The target is a 4'-phosphopantetheinyl transferase domain-containing protein from Lachnospiraceae, possibly a single domain of it: MHQISIYSFRMDGKKTKGAVLQQAVESYCRKNGCGNPEDSAWEVRKTDKGKPFFVNQPGRYLSVTDSGRTRMIALGDCPVGIDLQLPETRGGKNRTREEQCLVLAGRWFHPEESCWIAGAADFQTENGRCARKSLQQINSGTDIFSDVTGRFFQVWTGKEAYVKYTGSGIDRDFSRISVMDPAFPAVLSWFAVRAEDREGREKNALLCVCTGETAEIHMQRTWKT

The starting binder is a 125-residue nanobody: QVQLVESGGGVVQTGDSLMLSCTVSGHISSVNALGWFRQTPRKQREFVAAISLPDGSTIYGNSVKGRFTVSRDNAKNMVYLRMNSLKPEDTAVYFCAVALVYPRGGEYILIPLYWGQGTQVTVSS

Here is the predicted structure of the unmutated complex.
Amino acid sequence: MHQISIYSFRMDGKKTKGAVLQQAVESYCRKNGCGNPEDSAWEVRKTDKGKPFFVNQPGRYLSVTDSGRTRMIALGDCPVGIDLQLPETRGGKNRTREEQCLVLAGRWFHPEESCWIAGAADFQTENGRCARKSLQQINSGTDIFSDVTGRFFQVWTGKEAYVKYTGSGIDRDFSRISVMDPAFPAVLSWFAVRAEDREGREKNALLCVCTGETAEIHMQRTWKT
Amino acid sequence: QVQLVESGGGVVQTGDSLMLSCTVSGHISSVNALGWFRQTPRKQREFVAAISLPDGSTIYGNSVKGRFTVSRDNAKNMVYLRMNSLKPEDTAVYFCAVALVYPRGGEYILIPLYWGQGTQVTVSS
Repeated sequence: MHQISIYSFRMDGKKTKGAVLQQAVESYCRKNGCGNPEDSAWEVRKTDKGKPFFVNQPGRYLSVTDSGRTRMIALGDCPVGIDLQLPETRGGKNRTREEQCLVLAGRWFHPEESCWIAGAADFQTENGRCARKSLQQINSGTDIFSDVTGRFFQVWTGKEAYVKYTGSGIDRDFSRISVMDPAFPAVLSWFAVRAEDREGREKNALLCVCTGETAEIHMQRTWKT
Repeated sequence: QVQLVESGGGVVQTGDSLMLSCTVSGHISSVNALGWFRQTPRKQREFVAAISLPDGSTIYGNSVKGRFTVSRDNAKNMVYLRMNSLKPEDTAVYFCAVALVYPRGGEYILIPLYWGQGTQVTVSS
């Protein structure tokens, strides 16, 4: 079974993003016996679409995500995407937080996902019924995100993690594929984690990890930098 | 908490007109539609007509376009369905509903959230 290690860093301005990436590589190599972490083969570059990769570490993959003052880095032996969100969005000038999530879901997500976020069973178009009956359940490990806003961010992080996993797959057309479809072409795993907001306050946050097949996900200790 | 109470159902003949009313109480969001669905025996509920609150549009299912009219009285929190040129195929239980409404690709997607108890409309041949 493939293995993914998740490293978490509190970004307080003392270290650069590059420095914490190197720290994650060092910890990964120590744990997995991958040779010298200062070897130039661990140099990270980005594809034309912004996906990070190791210059010459075949079979090793990474993904990076930031939210608030928290940076998380996934390292592993299979392709991976991760997304971290602090679901702290408040309502706008004319809408509550929940209404804003519902507007965004209707604009960008698959109707099945919008139904689930709203707590509804089915949807219809004015020209006919379009509901699908076979939906996969999003992982219950995120029970603290059970309201409309939390369900919205579960779908959002799933789609973002998937886009990062593919690097060039489904373009930004979130409405055409549903993370709740049993035929979804990847594995999504959600975790409730602790992360720091922009004011340095520790909050519950949502992390999604996307892989091609089921992988062991190892949450490493959080470093203060 | 949203509550919906329909009235105005009954037995009529082919070609008749009928008007249904719905009293809506509770909080209605600016992202909702207010309207009507119906259910015939052995079928799932189908969309009939609604008013989209975000843009004020009226929305009609294909089977009722040109025959039915949905309207709202904001002051009284009432939603109406005027049904003209009734056919036996219009026989159903009619439900008032509050739904989410999204414009998508030149049509509307409706996600029903709350339902009334329904009122029977029977159209004799």

The site combines a helical face, including target Glu99, Leu102, Pro111 and Cys115, with a loop carrying Phe123 to Asn127. The binder's CDR3 spans both, hydrogen bonding backbone to backbone with the loop. Numbering is sequential along each chain, not an antibody scheme. Every structure and binding outcome here is computed rather than measured.

## Variant 1

Q: What does p.Tyr102Asn + p.Leu110Phe do in CDR3?

A: It is computed to be strongly unfavorable. Binder Tyr102 originally hydrogen bonds to the target's Leu102 backbone and rests against Gly106, while binder Leu110 pairs backbones with target Gln124. The variant has no reliably modelled position. Asparagine may be too short to replace the ring, but neither mutation is tested alone.

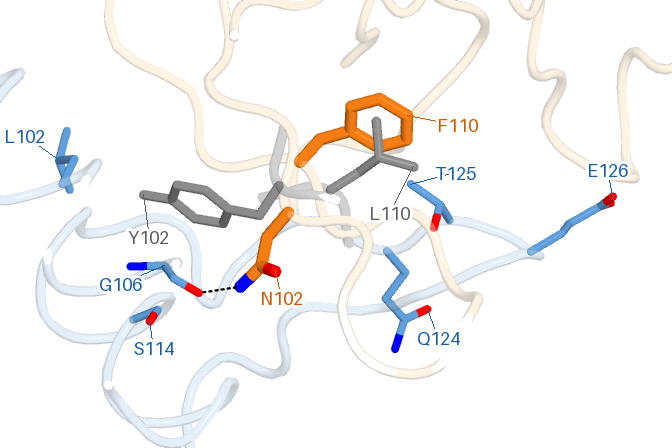
The p.Tyr102Asn + p.Leu110Phe sites near target Leu102 and Gln124, with old side chains gray, new ones orange and target residues blue. Only one of the repeated predictions is pictured each time, with dashes for its possible hydrogen bonds; only those that persist from model to model count as bonds in the text.

## Variant 2

Q: How does p.Tyr102Ser + p.Tyr108His fare?

A: This pair is also computed to be strongly unfavorable. Binder Tyr108 starts out backbone-bonded to target Glu126, and the new contacts are too uncertain to read. Target Gly106, having no side chain, offers a flat surface that serine probably cannot cover as tyrosine does.

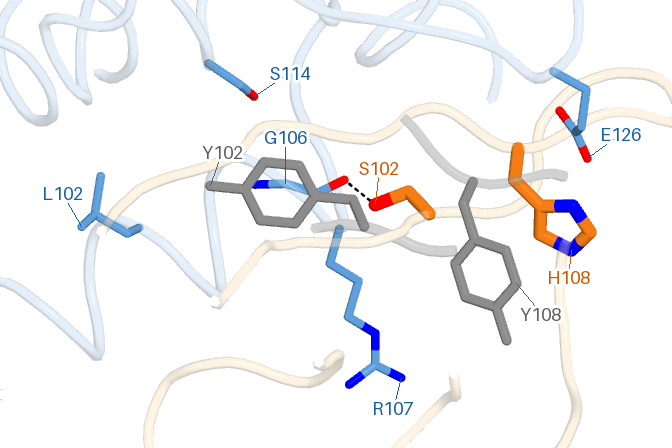
The p.Tyr102Ser + p.Tyr108His sites with target Gly106 and Glu126.

## Variant 3

Q: What if two CDR3 residues trade places, as p.Tyr102Arg + p.Arg104Tyr?

A: The swap is computed to be highly unfavorable. Binder Arg104 originally hydrogen bonds to the target's Phe109 backbone and leans on Pro111. No dependable arrangement emerges afterward, suggesting that the placement of these hydrogen bond donors matters beyond the loop's composition.

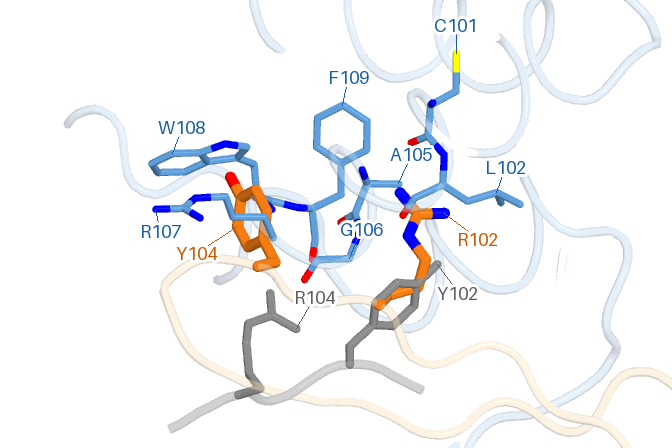
The p.Tyr102Arg + p.Arg104Tyr variant, overlaid on the earlier pose, near target Leu102, Gly106 and Phe109.

## Variant 4

Q: What follows from p.Tyr102Phe + p.Arg104Gly?

A: The result is computed to be strongly unfavorable, with the binder's placement uncertain. Phenylalanine keeps the ring but lacks the hydroxyl, and glycine removes arginine's side chain while adding flexibility. Together they plausibly cost the bonds to the target backbone at Leu102 and Phe109.

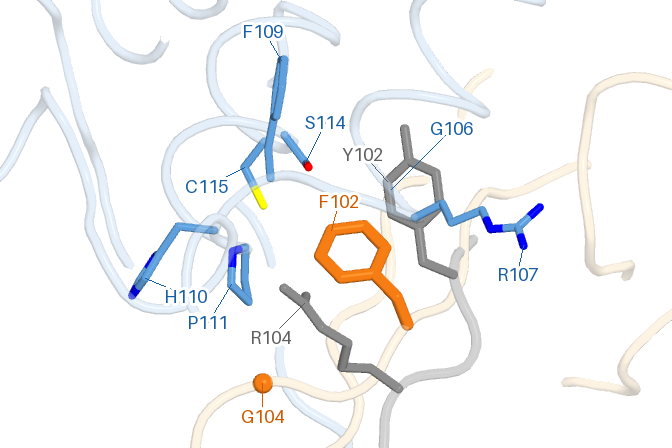
The p.Tyr102Phe + p.Arg104Gly sites with target Gly106, Phe109 and Pro111.

## Variant 5

Q: Further along CDR3, what does p.Ile109Val + p.Leu110Pro do?

A: It is computed to be very unfavorable, and no trustworthy complex results. Binder Ile109 normally lies against target Pro111 and Phe123, and valine offers them less surface. Proline lacks a backbone NH and restricts the chain, which could disrupt pairing with target Gln124.

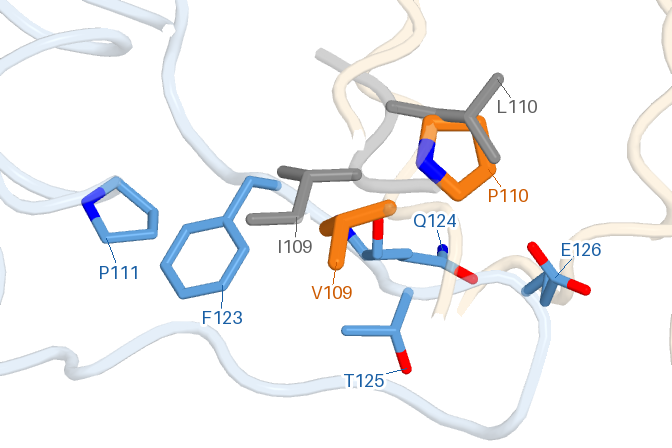
The p.Ile109Val + p.Leu110Pro variant, overlaid on the earlier pose, near target Pro111, Phe123 and Gln124.

## Variant 6

Q: How does p.Tyr108Phe + p.Leu113Arg compare with the starting design?

A: The change is computed to be strongly unfavorable. Binder Leu113 grazes target Ala118 and Ala120, small nonpolar partners that may suit a charged arginine poorly. Binder Tyr108 bonds through its backbone, which phenylalanine retains. Without a reliable model of the variant, the cause stays open.

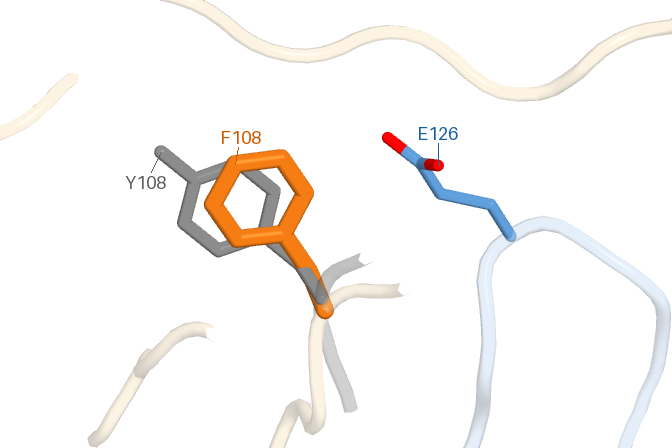
The p.Tyr108Phe mutation beside target Glu126.

## Variant 7

Q: What about p.Tyr108Phe + p.Ile109Trp?

A: This too is computed to be strongly unfavorable, so the starting design remains the best design so far. Tryptophan may be too bulky for isoleucine's place against target Pro111 and Phe123, although the new geometry is unresolved and the accompanying mutation could contribute.

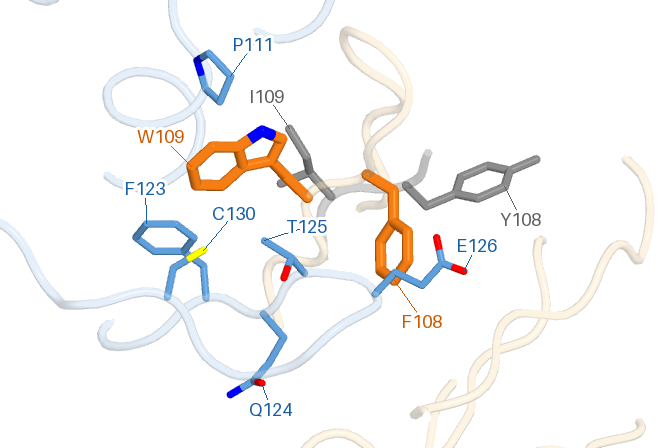
The p.Tyr108Phe + p.Ile109Trp sites with target Pro111, Phe123 and Glu126.

## Variant 8

Q: What is the effect of p.Arg104Trp + p.Leu110Phe?

A: The pair is computed to be favorable, and both mutations are carried forward. Binder Trp104 gives up arginine's bond to the target's Phe109 backbone but contacts His110 and Ser175 as well as Pro111. Binder Phe110 keeps the backbone bond to target Gln124 and adds packing against Thr125 and Glu126.

Elsewhere, binder Val31 gains contact with target Glu99 and binder Tyr102 with target Ser114, while framework Phe47 loses its bond to target Gln124. Broader aromatic packing seems to outweigh the lost bonds. Since p.Leu110Phe is tolerated here, p.Tyr102Asn becomes the likelier problem in variant 1.

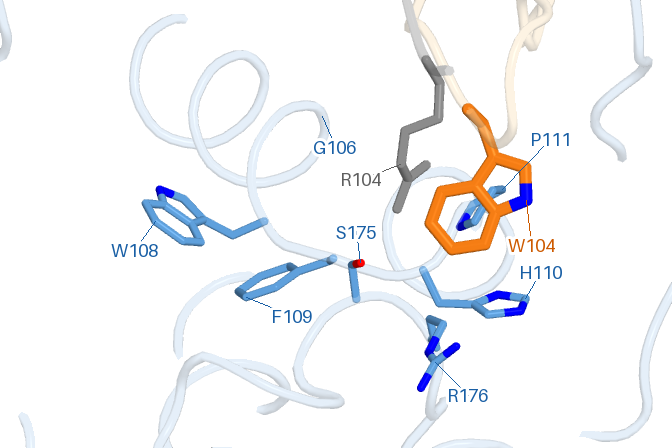
The p.Arg104Trp mutation with target His110, Pro111 and Ser175.

## Variant 9

Q: In CDR1 and CDR2, what does p.Val31Ile + p.Pro54Ala do?

A: It is computed to be favorable and becomes the best design so far. Binder Ile31 retains valine's contacts with target Glu99 and Val103 and also reaches Leu102, so its extra carbon plausibly fills space along the helix. Neither residue at binder position 54 holds a lasting target contact, though an effect on loop shape is possible.

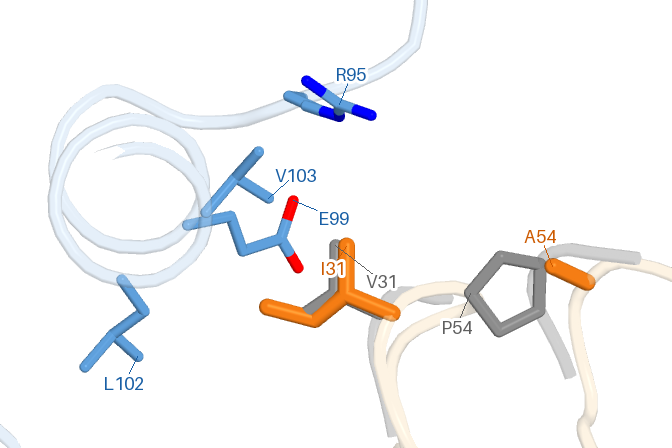
The p.Val31Ile + p.Pro54Ala sites with target Glu99, Leu102 and Val103.

## Variant 10

Q: Back in CDR3, how does p.Tyr108Phe + p.Phe110Gly fare?

A: The outcome is computed to be highly unfavorable, leaving no convincing placement. Glycine removes the ring that covers target Thr125 and Glu126 and may loosen the paired backbone. Every variant containing p.Tyr108Phe has fared badly, but always alongside another mutation.

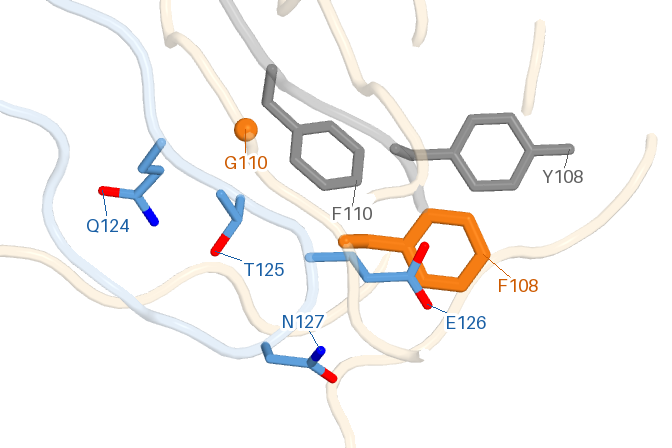
The p.Tyr108Phe + p.Phe110Gly variant, overlaid on the earlier pose, near target Gln124, Thr125 and Glu126.

## Variant 11

Q: What comes of p.Asn32Tyr + p.Ala99Leu, in CDR1 and CDR3?

A: The combination is computed to be favorable, and both mutations are kept. Neither original residue contacts the target consistently. Binder Tyr32 now just brushes target Leu102, and binder Leu99 still has no stable contact.

The gains appear elsewhere: binder Arg45 makes a backbone hydrogen bond with target Gln124, binder Ile109 meets target Thr125, and binder Leu113 settles against target Ala118. The larger side chains may support CDR3 from within, but their own contacts do not explain the result.

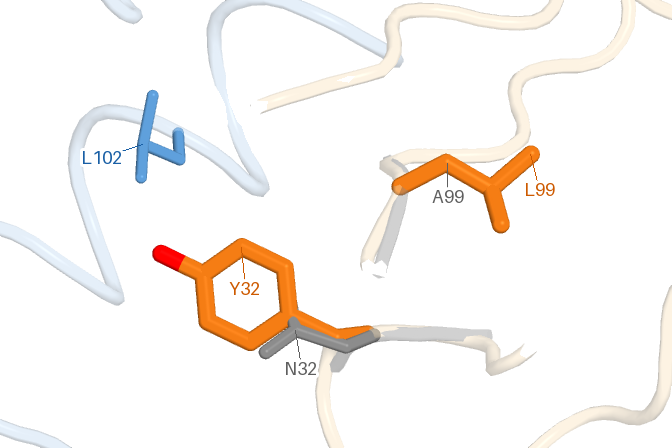
The p.Asn32Tyr + p.Ala99Leu sites with target Leu102.

## Variant 12

Q: How does that design respond to p.Tyr32Ile + p.Ile111Val?

A: The change is computed to be strongly unfavorable. Binder Ile111 lies against target Ser114 and Cys115, whereas valine reaches only Cys115. Binder position 32 loses its light touch on target Leu102, and binder Leu113 loses its packing against target Ala118 and Ala120. Shortening the isoleucine may unseat the neighboring stretch of CDR3, though either mutation could be responsible.

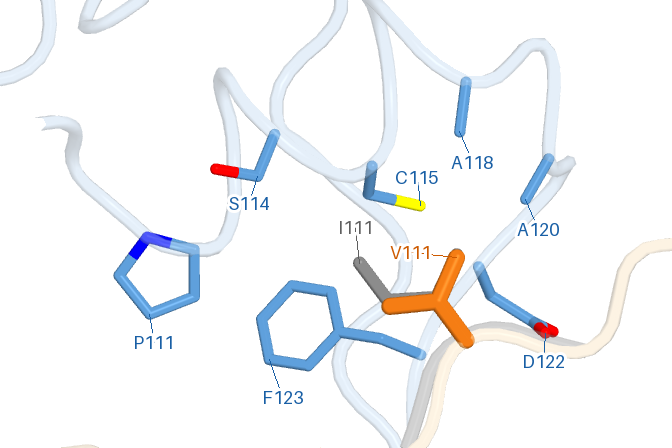
The p.Ile111Val mutation with target Ser114, Cys115 and Ala118.

## Variant 13

Q: What does p.Ile59Thr + p.Leu113Tyr do in CDR2 and CDR3?

A: It is computed to be unfavorable. Binder position 59 only skims target Glu126 either way. Binder Leu113 fits against target Ala118 and Ala120, but tyrosine merely grazes Ala118, and binder Ile109 loses target Thr125. This small nonpolar patch appears to suit leucine better than a long ring with a polar tip.

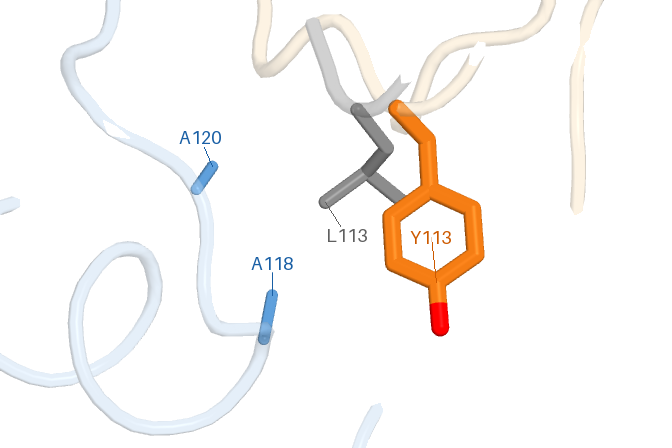
The p.Leu113Tyr mutation with target Ala118 and Ala120.

## Variant 14

Q: What happens with p.Tyr102Arg + p.Pro112Val in CDR3?

A: This pair is computed to be strongly unfavorable. Binder Arg102 replaces tyrosine's bond to target Leu102 with bonds to the target's Ala105, Gly106 and Phe109 backbones and to Ser114, and it lies against Gly106 and Pro111. Binder Val112, like proline, only brushes target Ala120 and Asp122.

Meanwhile, framework Arg45 and Phe47 lose their bonds to target Gln124, and binder Leu113 loses target Ala120. The extra hydrogen bonds may not repay the cost of burying a charge or giving up proline's rigidity.

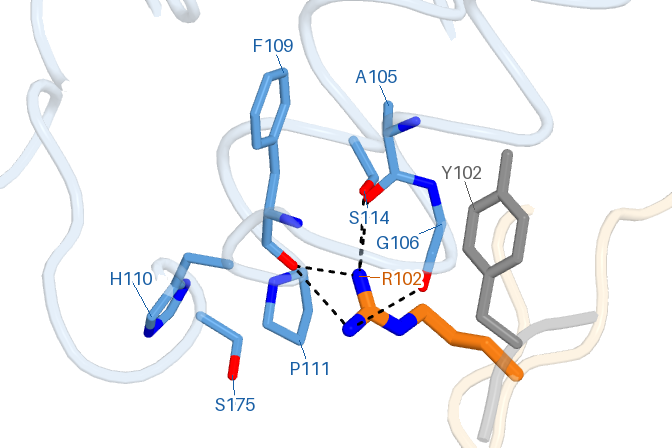
The p.Tyr102Arg mutation with target Ala105, Gly106, Phe109 and Ser114.

## Variant 15

Q: How does p.Ile59Val + p.Glu107Leu compare with the best design so far?

A: It is computed to be roughly neutral and is not adopted. In CDR3, Leu107 contacts target Thr125 as glutamate does, suggesting that the charge is dispensable. Binder position 59 loses its faint contact with target Glu126. Binder Trp104 gains a bond to the target's Ser175 backbone, while binder Ile109 loses target Thr125.

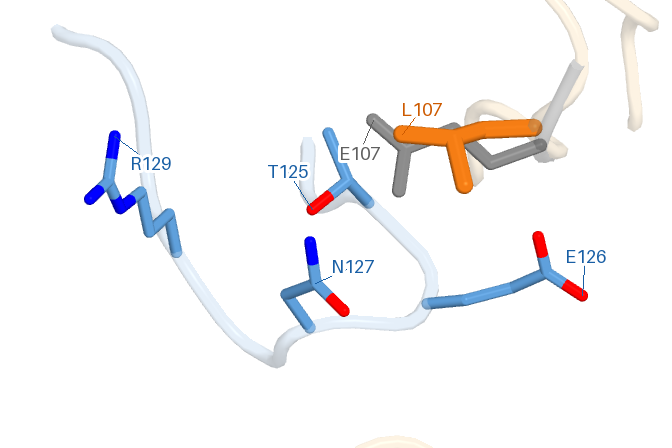
The p.Glu107Leu mutation with target Thr125 and Asn127.

## Variant 16

Q: What is the effect of p.Tyr108Ile + p.Phe110Ile?

A: The effect is computed to be about neutral, and neither mutation is kept. Both isoleucines preserve the backbone pairing with target Glu126 and Gln124, though binder Ile110 lacks phenylalanine's packing. Gains elsewhere, including a salt bridge from binder Glu107 to target Arg129, accompany lost packing at target Ala120, Gln124 and Thr125. Beta-branched residues favor extended backbones, which may explain why rings are not required here.

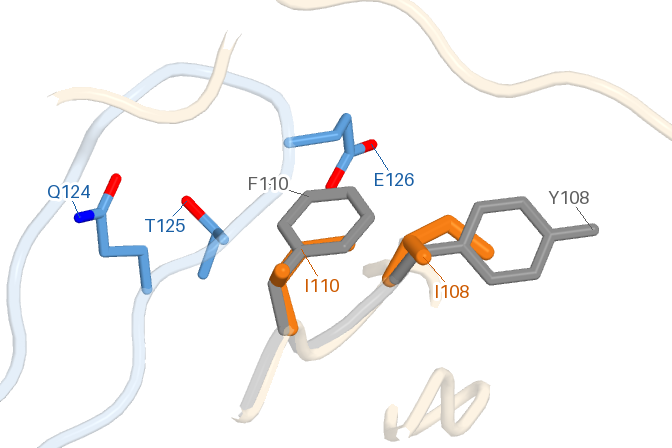
The p.Tyr108Ile + p.Phe110Ile sites with target Gln124, Thr125 and Glu126.

## Variant 17

Q: What follows from p.Phe110Tyr + p.Ile111Ala?

A: The variant is computed to be strongly unfavorable. Binder Tyr110 keeps phenylalanine's contacts, adding packing against target Gln124 and a hydrogen bond to Glu126. However, binder Ala111 retains target Cys115 without Ser114, and binder Tyr102 gains target Cys115 but loses its bond to target Leu102. As in variant 12, shrinking binder Ile111 is the likely, though unisolated, cause.

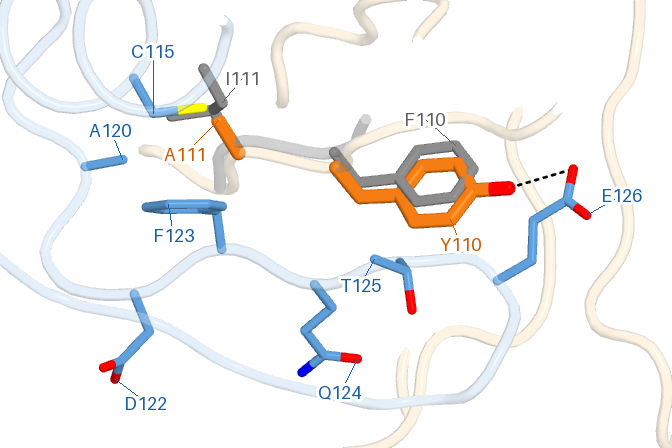
The p.Phe110Tyr + p.Ile111Ala sites with target Cys115, Gln124 and Glu126.

## The resulting design

The best design overall is variant 11, computed to be strongly favorable relative to the start. It carries p.Val31Ile + p.Asn32Tyr + p.Pro54Ala + p.Ala99Leu + p.Arg104Trp + p.Leu110Phe.

Its sequence is: QVQLVESGGGVVQTGDSLMLSCTVSGHISSIYALGWFRQTPRKQREFVAAISLADGSTIYGNSVKGRFTVSRDNAKNMVYLRMNSLKPEDTAVYFCAVLLVYPWGGEYIFIPLYWGQGTQVTVSS

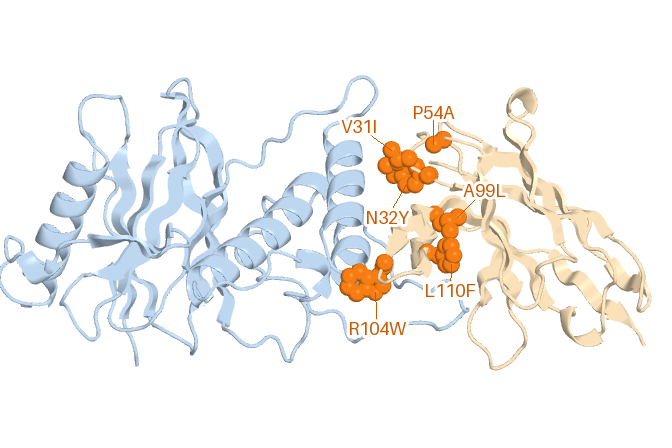
The whole final complex, with the target pale blue, the binder pale orange and side chains that differ from the start as orange spheres.

On the helical face, the predictions favor closely fitting aromatic and aliphatic side chains. Binder Tyr102 covers target Gly106 and bonds to the target's Leu102 backbone, while binder Trp104 spreads over target His110, Pro111 and Ser175. Binder Ile31, Ile109, Ile111 and Leu113 supply nonpolar packing around target Val103, Phe123, Cys115 and Ala118, respectively.

Along the target loop, they favor backbone pairing through binder positions 108 and 110, with tyrosine and phenylalanine or with two isoleucines. Binder positions 59 and 107 appear more forgiving. Bearing in mind that all mutations come in pairs, the predictions argue against replacing binder Tyr102, shrinking Ile111, resizing Ile109, putting glycine or proline at 110, or putting arginine or tyrosine at 113.